The target is a DinB family protein: MAAYNAWQNGSLMSAADTLTEAARQEDRAAFFGSIQRTFSHLLWADTLWMSRFDRWDKPAGGIAESVQFVEDWDQLCALRADADAMIRNWAKKLDEGAVEGRLAWHSGALGRDVEKPLAVCITHFFNHQTHHRGQIHAMLTAAGARPGDTDLFAMPEAP

The starting nanobody, numbered sequentially along its chain: EVQLVESGGGLVQPGGSLTLSCAASGFTIVFFAMAWYRQAPGKKRELVAAITSSGSTEYMDSVKGRFTISRDNAKNSVYLQMNSLRAEDTAVYYCARYLKDSDLVASWGQGTLVTVSS

Predicted starting complex, target first:
Amino acid sequence: MAAYNAWQNGSLMSAADTLTEAARQEDRAAFFGSIQRTFSHLLWADTLWMSRFDRWDKPAGGIAESVQFVEDWDQLCALRADADAMIRNWAKKLDEGAVEGRLAWHSGALGRDVEKPLAVCITHFFNHQTHHRGQIHAMLTAAGARPGDTDLFAMPEAP
Amino acid sequence: EVQLVESGGGLVQPGGSLTLSCAASGFTIVFFAMAWYRQAPGKKRELVAAITSSGSTEYMDSVKGRFTISRDNAKNSVYLQMNSLRAEDTAVYYCARYLKDSDLVASWGQGTLVTVSS
Repeated sequence: MAAYNAWQNGSLMSAADTLTEAARQEDRAAFFGSIQRTFSHLLWADTLWMSRFDRWDKPAGGIAESVQFVEDWDQLCALRADADAMIRNWAKKLDEGAVEGRLAWHSGALGRDVEKPLAVCITHFFNHQTHHRGQIHAMLTAAGARPGDTDLFAMPEAP
Repeated sequence: EVQLVESGGGLVQPGGSLTLSCAASGFTIVFFAMAWYRQAPGKKRELVAAITSSGSTEYMDSVKGRFTISRDNAKNSVYLQMNSLRAEDTAVYYCARYLKDSDLVASWGQGTLVTVSS
């Protein structure tokens, strides 16, 4: 999933890069409004989960501020690429026995400490990414951009 | 592999200044808190300064107002500007990948020696 995630993020970022800054920032009535705000939220959420999985520093702000986590488009693209490379390295090192463990954290959404199977948390992490990429893909096509293929079996093999 | 390489240490007189640099490789620092530690002979390593991924800083009391930690994410580097140096600042200084929530260190550099002497 980490390799697919990186491939799809690259595809959507490339399509978004063909648009003007105004087009990326335009409110399209999506859940987070615009293409750029949804990408910003997605990076924020990935950083938060990676702070739990791989001890990344927790991002500043909560969900409400996530749409403004990175406001500069070029910086957002660079950070997305760096994050995907690091998530792929983390996934390569993941031992199958480690995936069978449990994860504990404080849930701001539930207002309490929680503990869940690590495998389920990782599944949610990738499902959340796919969910928001679906929103971005819809906005991109509505804006006249052309994202790449989404079929897993169309993914280029690693060099 | 994660590597942290310190530079900029040396001999300096009391009241002098030095800038320490830490070049990171094998990861990008943008997603991590970073810190400088020091270890004087016969003493435990102690946290000198820390900087979060968002740029918030923390300093030990004895260096506040004299030392400044900074980060340059584009150069994948962390710096420690040390002003008004004192003999008690003599130590090996270490760059570290800092785990803010636990006050633990995930990765250490090899260290750079700072000697403050007349």

Every structure and binding outcome here was predicted by computer, not measured.

Round 1 tried F31N+F32D in the binder's CDR1 loop. F31 lay against target W56, L79, D82, A83 and M86, with a backbone hydrogen bond to D57, while binder F32 touched target W56 and M86. Built from the starting design, the variant was predicted to be the far weaker binder. It had no reliable pose, plausibly because small polar side chains cannot cover this largely hydrophobic patch.

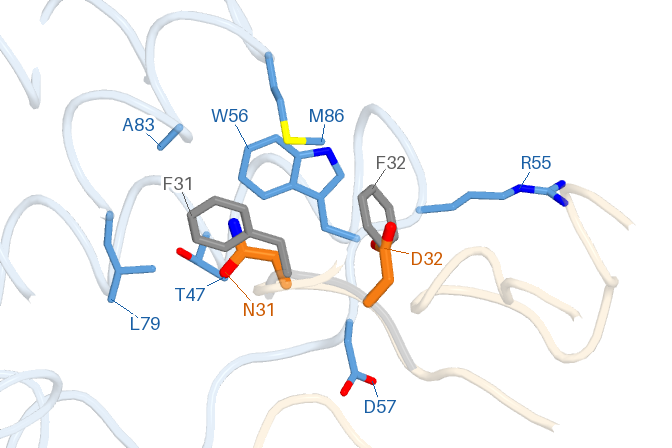
F31N+F32D laid onto the earlier pose near target W56 and M86, with old side chains gray, new ones orange and target residues blue. Here and below, any dashes link polar atoms that lie close in one sampled model; only those that persist from model to model count as bonds in the text.

Round 2 paired F31L with S53G in CDR2, where the serine had hydrogen-bonded to target D57. These edits severely undermined the modelled interaction. No convincing pose emerged, and either the lost ring or the lost hydroxyl could have been responsible.

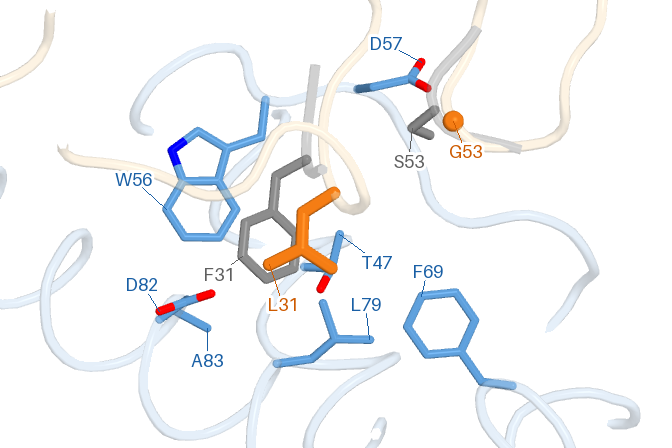
F31L+S53G beside target W56, D57 and L79.

Round 3, F31Y+F32Y+S53E, changed both rings on target W56 and the serine on target D57. The variant was expected to bind far less strongly. Its placement was uncertain, but hydroxyls may suit the patch poorly, and glutamate could repel D57.

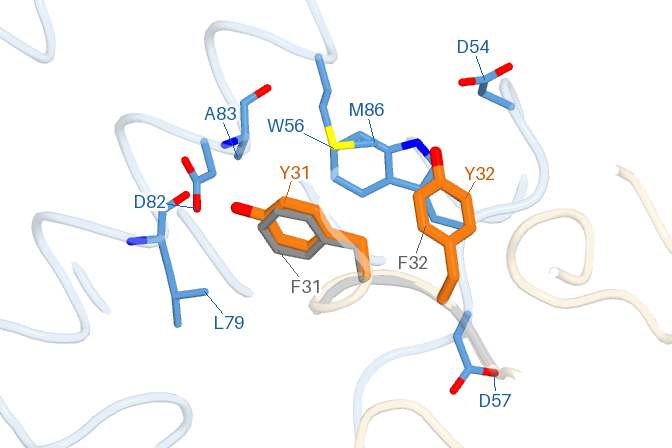
F31Y+F32Y laid onto the earlier pose near target W56, L79 and M86.

Round 4 made T52I+S54I, at positions that had only grazed target D57 and, for S54, A60. The computed outcome was a destabilized complex. There was no dependable pose, and such faint original contacts do not explain the loss.

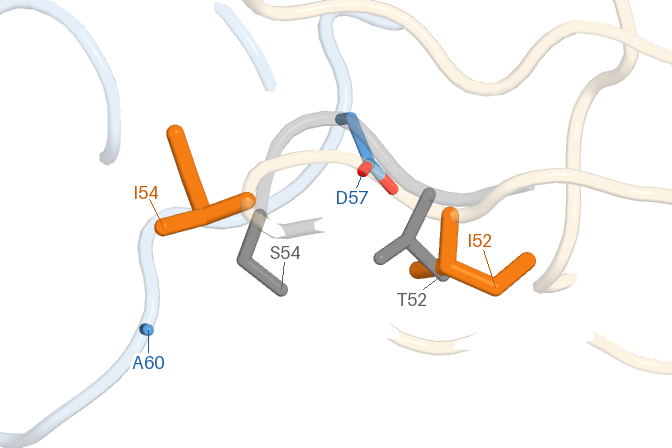
T52I+S54I laid onto the earlier pose near target D57 and A60.

Round 5, F31M+T52G, replaced the ring on the hydrophobic patch and the threonine near target D57. The verdict was reduced predicted binding, so the start remained the working design. The pose was unresolved, though flexible methionine may be an imperfect substitute for a flat ring.

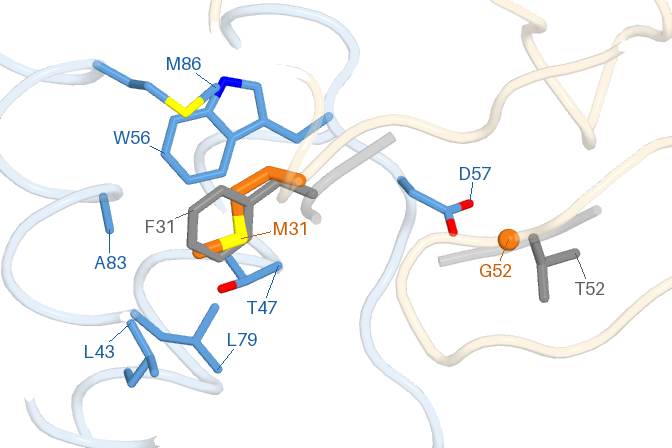
F31M+T52G beside target W56, D57 and M86.

Round 6 combined T52R with L99H in CDR3. The threonine had brushed target D57, and the leucine had rested on target R55. This variant was modelled as the stronger binder and became the working design. R52 formed a salt bridge with target D57, while H99 kept the contact with R55. The new charge pair is the likelier cause, although neither edit was tested alone.

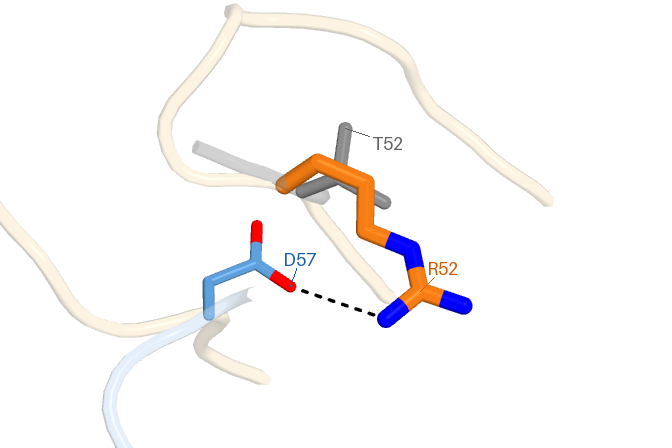
T52R beside target D57.

Round 7 tried T28I+S53Y+L104D. T28 had skimmed target M86, S53 had hydrogen-bonded to target D57, and L104's backbone had bonded to target R55. Together the edits reinforced the predicted interaction, and all were carried forward. I28 met target D82 and M86, and D104 made a salt bridge with target R55. Y53 kept a backbone bond to target D57 while reaching T47, P59 and F69. Binder V30 and F31 also gained contacts with target L79 and T47, respectively. Broader packing and charge pairing may both have helped.

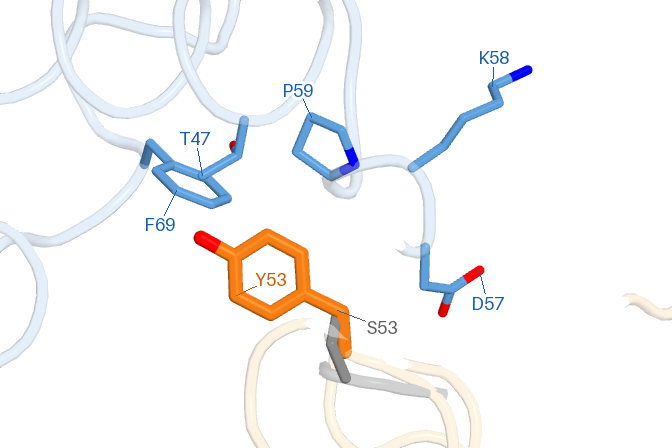
S53Y among target T47, D57, P59 and F69.

Round 8 made F31Y+F32S. F31 now spanned target T47 as well as its original patch, and F32 touched target R55, W56 and M86. The variant was expected to bind far less strongly than the working design. No trustworthy pose was found, which suggests that this surface needs nonpolar rings.

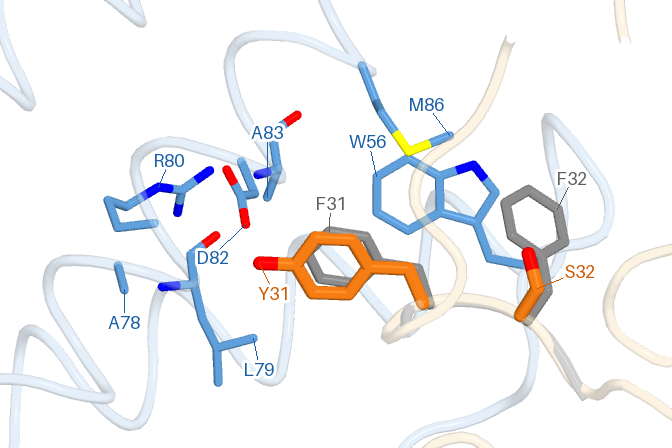
F31Y+F32S laid onto the earlier pose near target W56, L79 and M86.

Round 9, R52S+Y53S+H99N, altered the bridge to target D57, the ring against P59 and F69, and a histidine hydrogen-bonded to R55. The modelled result was a less stable complex. S52 and N99 hardly reached the target, and S53 held only D57. The shorter side chains probably gave up too much contact.

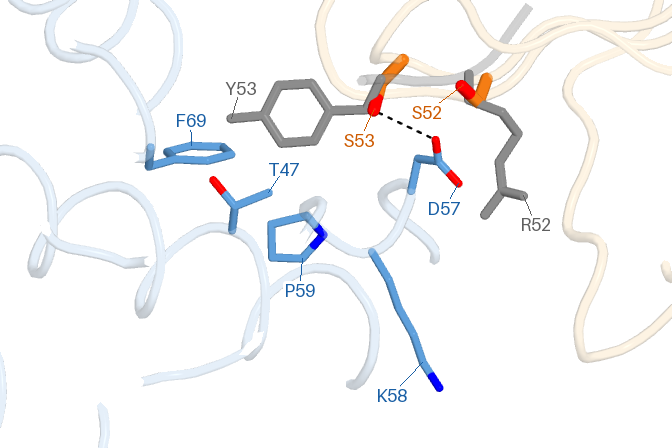
R52S+Y53S near target D57, P59 and F69.

Round 10 tried Y53F+A106D. The tyrosine had lain against target T47, D57, P59 and F69, while the alanine had no steady partner. The verdict was greatly improved predicted binding, and this became the working design. F53 kept the tyrosine's contacts, D106 formed a salt bridge with target R55, and binder D101 settled against target K58. Another acid beside R55 is a plausible reason, though shedding the hydroxyl may also have mattered.

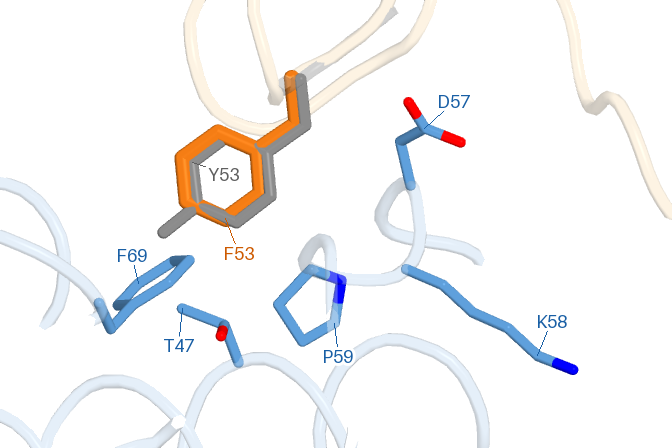
Y53F among target T47, D57, P59 and F69.

Round 11, F27Y+F31I, changed a residue that just reached target M86 and the ring on target W56 and L79. Compared with the working design, it was predicted to be a far weaker binder. It could not be placed with confidence, perhaps because branched isoleucine cannot fill the ring's space.

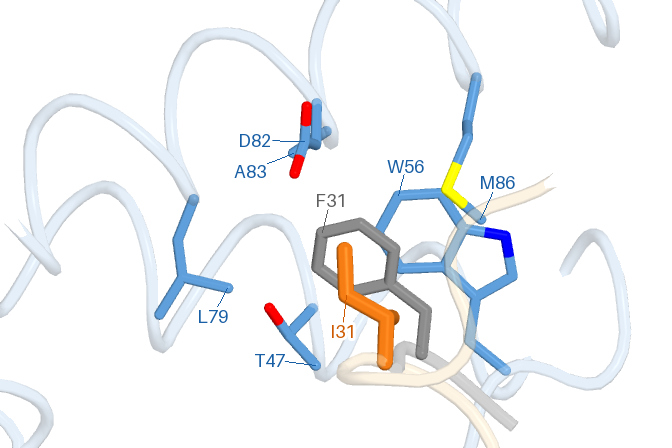
F31I near target W56, L79 and M86.

Round 12 made F31Y+F53V, replacing two rings that both touched target T47. The edits badly undermined the computed interaction. Y31 hydrogen-bonded to the backbone of target L79 but lost M86, and V53 retained only target D57. The new bond apparently could not repay the lost packing.

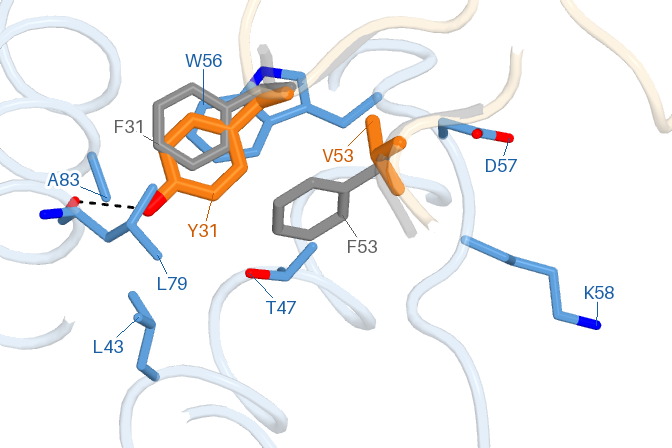
F31Y+F53V near target T47, W56, D57 and L79.

Round 13 tried S56D+H99G. Binder S56 had no lasting contact, while H99 leaned on target R55. The variant was expected to bind less strongly. D56 found no partner, and G99 scarcely met R55. Binder S102 and D104 lost their bonds to R55, and D101 came off target K58, so the histidine may help organize CDR3.

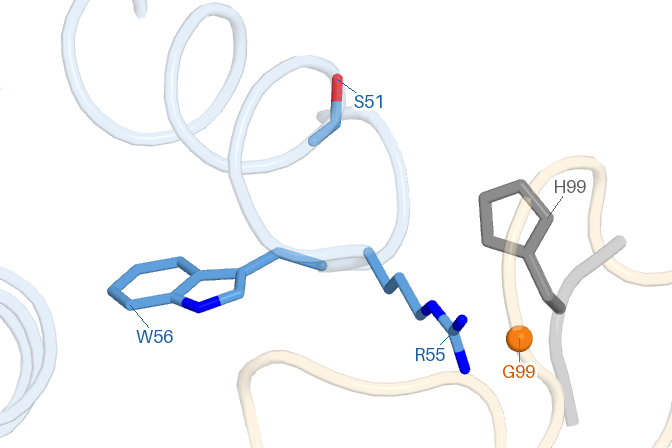
H99G near target S51, R55 and W56.

Round 14, I28Y+F31R, replaced the isoleucine on target D82 and M86 and the ring sharing those partners. The predicted outcome was a sharply destabilized complex with no credible pose. Burying a charge in the hydrophobic patch was probably costly, and the bulky tyrosine may have added strain.

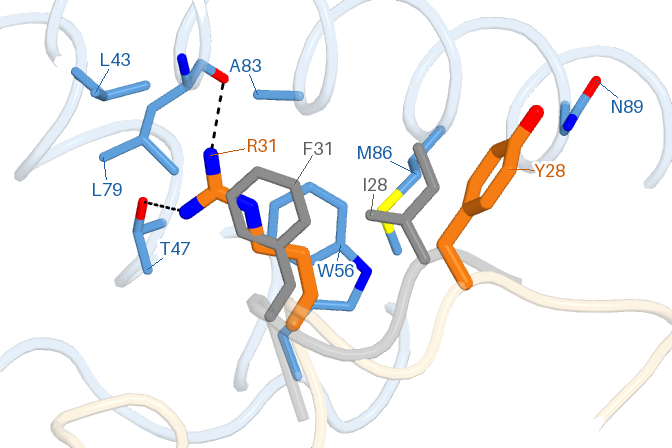
I28Y+F31R near target W56, L79 and M86.

Round 15 made F53D+D104E, changing the ring beside target D57 and an acid paired with target R55. The verdict was greatly reduced modelled binding. E104 kept the salt bridge, and binder H99 gained a hydrogen bond to R55. However, D53 lost target T47, P59 and F69 and put a negative charge next to D57, while binder F31 also lost T47. Repulsion and lost packing seem the likeliest causes.

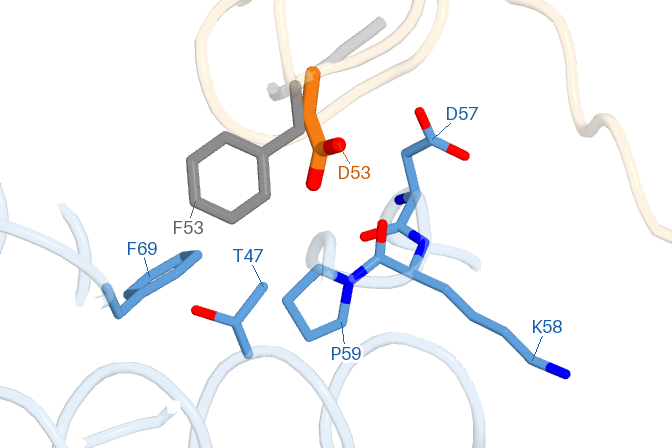
F53D near target T47, D57, P59 and F69.

Round 16 tried A33D+R52H. Both old residues had touched target D57, the arginine through a salt bridge. This variant was computed to be much the weaker binder. It lacked a reliable pose, but adding an acid while removing a positive charge would be expected to repel D57.

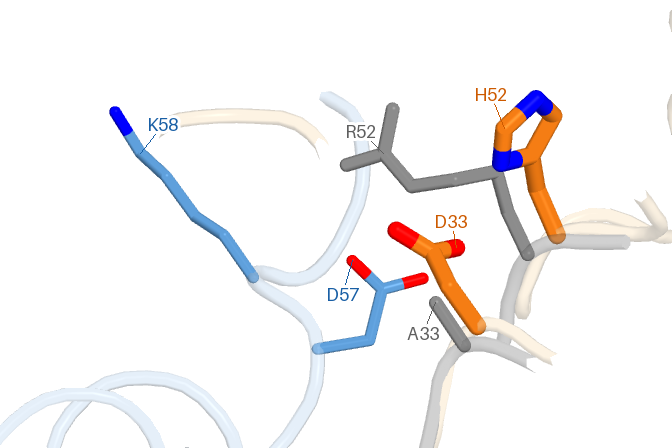
A33D+R52H beside target D57 and K58.

Round 17 made F31P+S54N+D106E. F31 had covered the hydrophobic patch, S54 had grazed target A60, and D106 had paired with target R55. The edits strongly undermined the predicted interaction. The pose shifted, with N54 hydrogen-bonding to target F69 and Q75 and E106 keeping its bridge. P31 held its backbone bond but packed against only target W56 and M86, and binder F32 lost M86. The shrunken packing probably outweighed the new bonds.

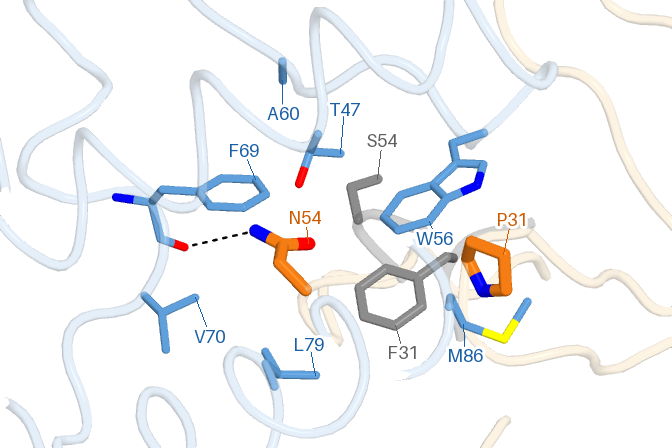
F31P+S54N near target W56, F69 and M86.

The best design came from round 10. It carried T28I+T52R+S53F+L99H+L104D+A106D and was predicted to bind far better than the start: EVQLVESGGGLVQPGGSLTLSCAASGFIIVFFAMAWYRQAPGKKRELVAAIRFSGSTEYMDSVKGRFTISRDNAKNSVYLQMNSLRAEDTAVYYCARYHKDSDDVDSWGQGTLVTVSS

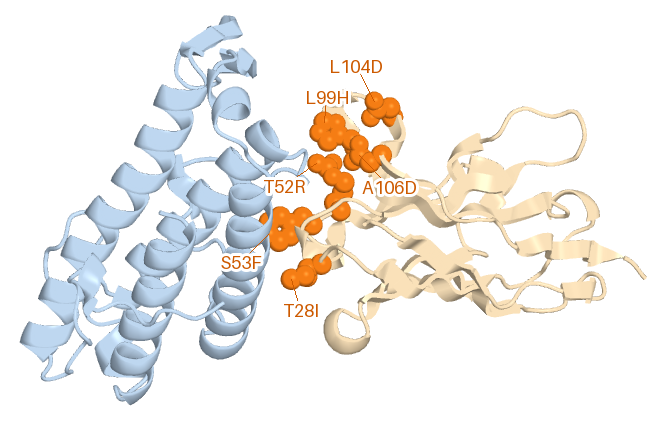
The final complex, with the target pale blue, the binder pale orange and side chains that differ from the start as orange spheres.

The predictions favor a binder anchored by phenylalanines. F31 covers the target patch around W56, L79, A83 and M86, flanked by nonpolar I28, V30 and F32 on the binder. Every variant that replaced F31 fared worse, although each also carried other edits. A further ring at binder position 53, phenylalanine in the best design, reaches target T47, P59 and F69.

Around those rings, the predictions favor complementary charges: arginine at 52 for target D57, aspartates at 104 and 106 for target R55, and aspartate at 101 for target K58. Binder H99 and S102 complete the hold on R55. The models argue against small or charged residues on the hydrophobic patch, acids at 33 or 53 beside target D57, and trimming the side chains at 53 or 99.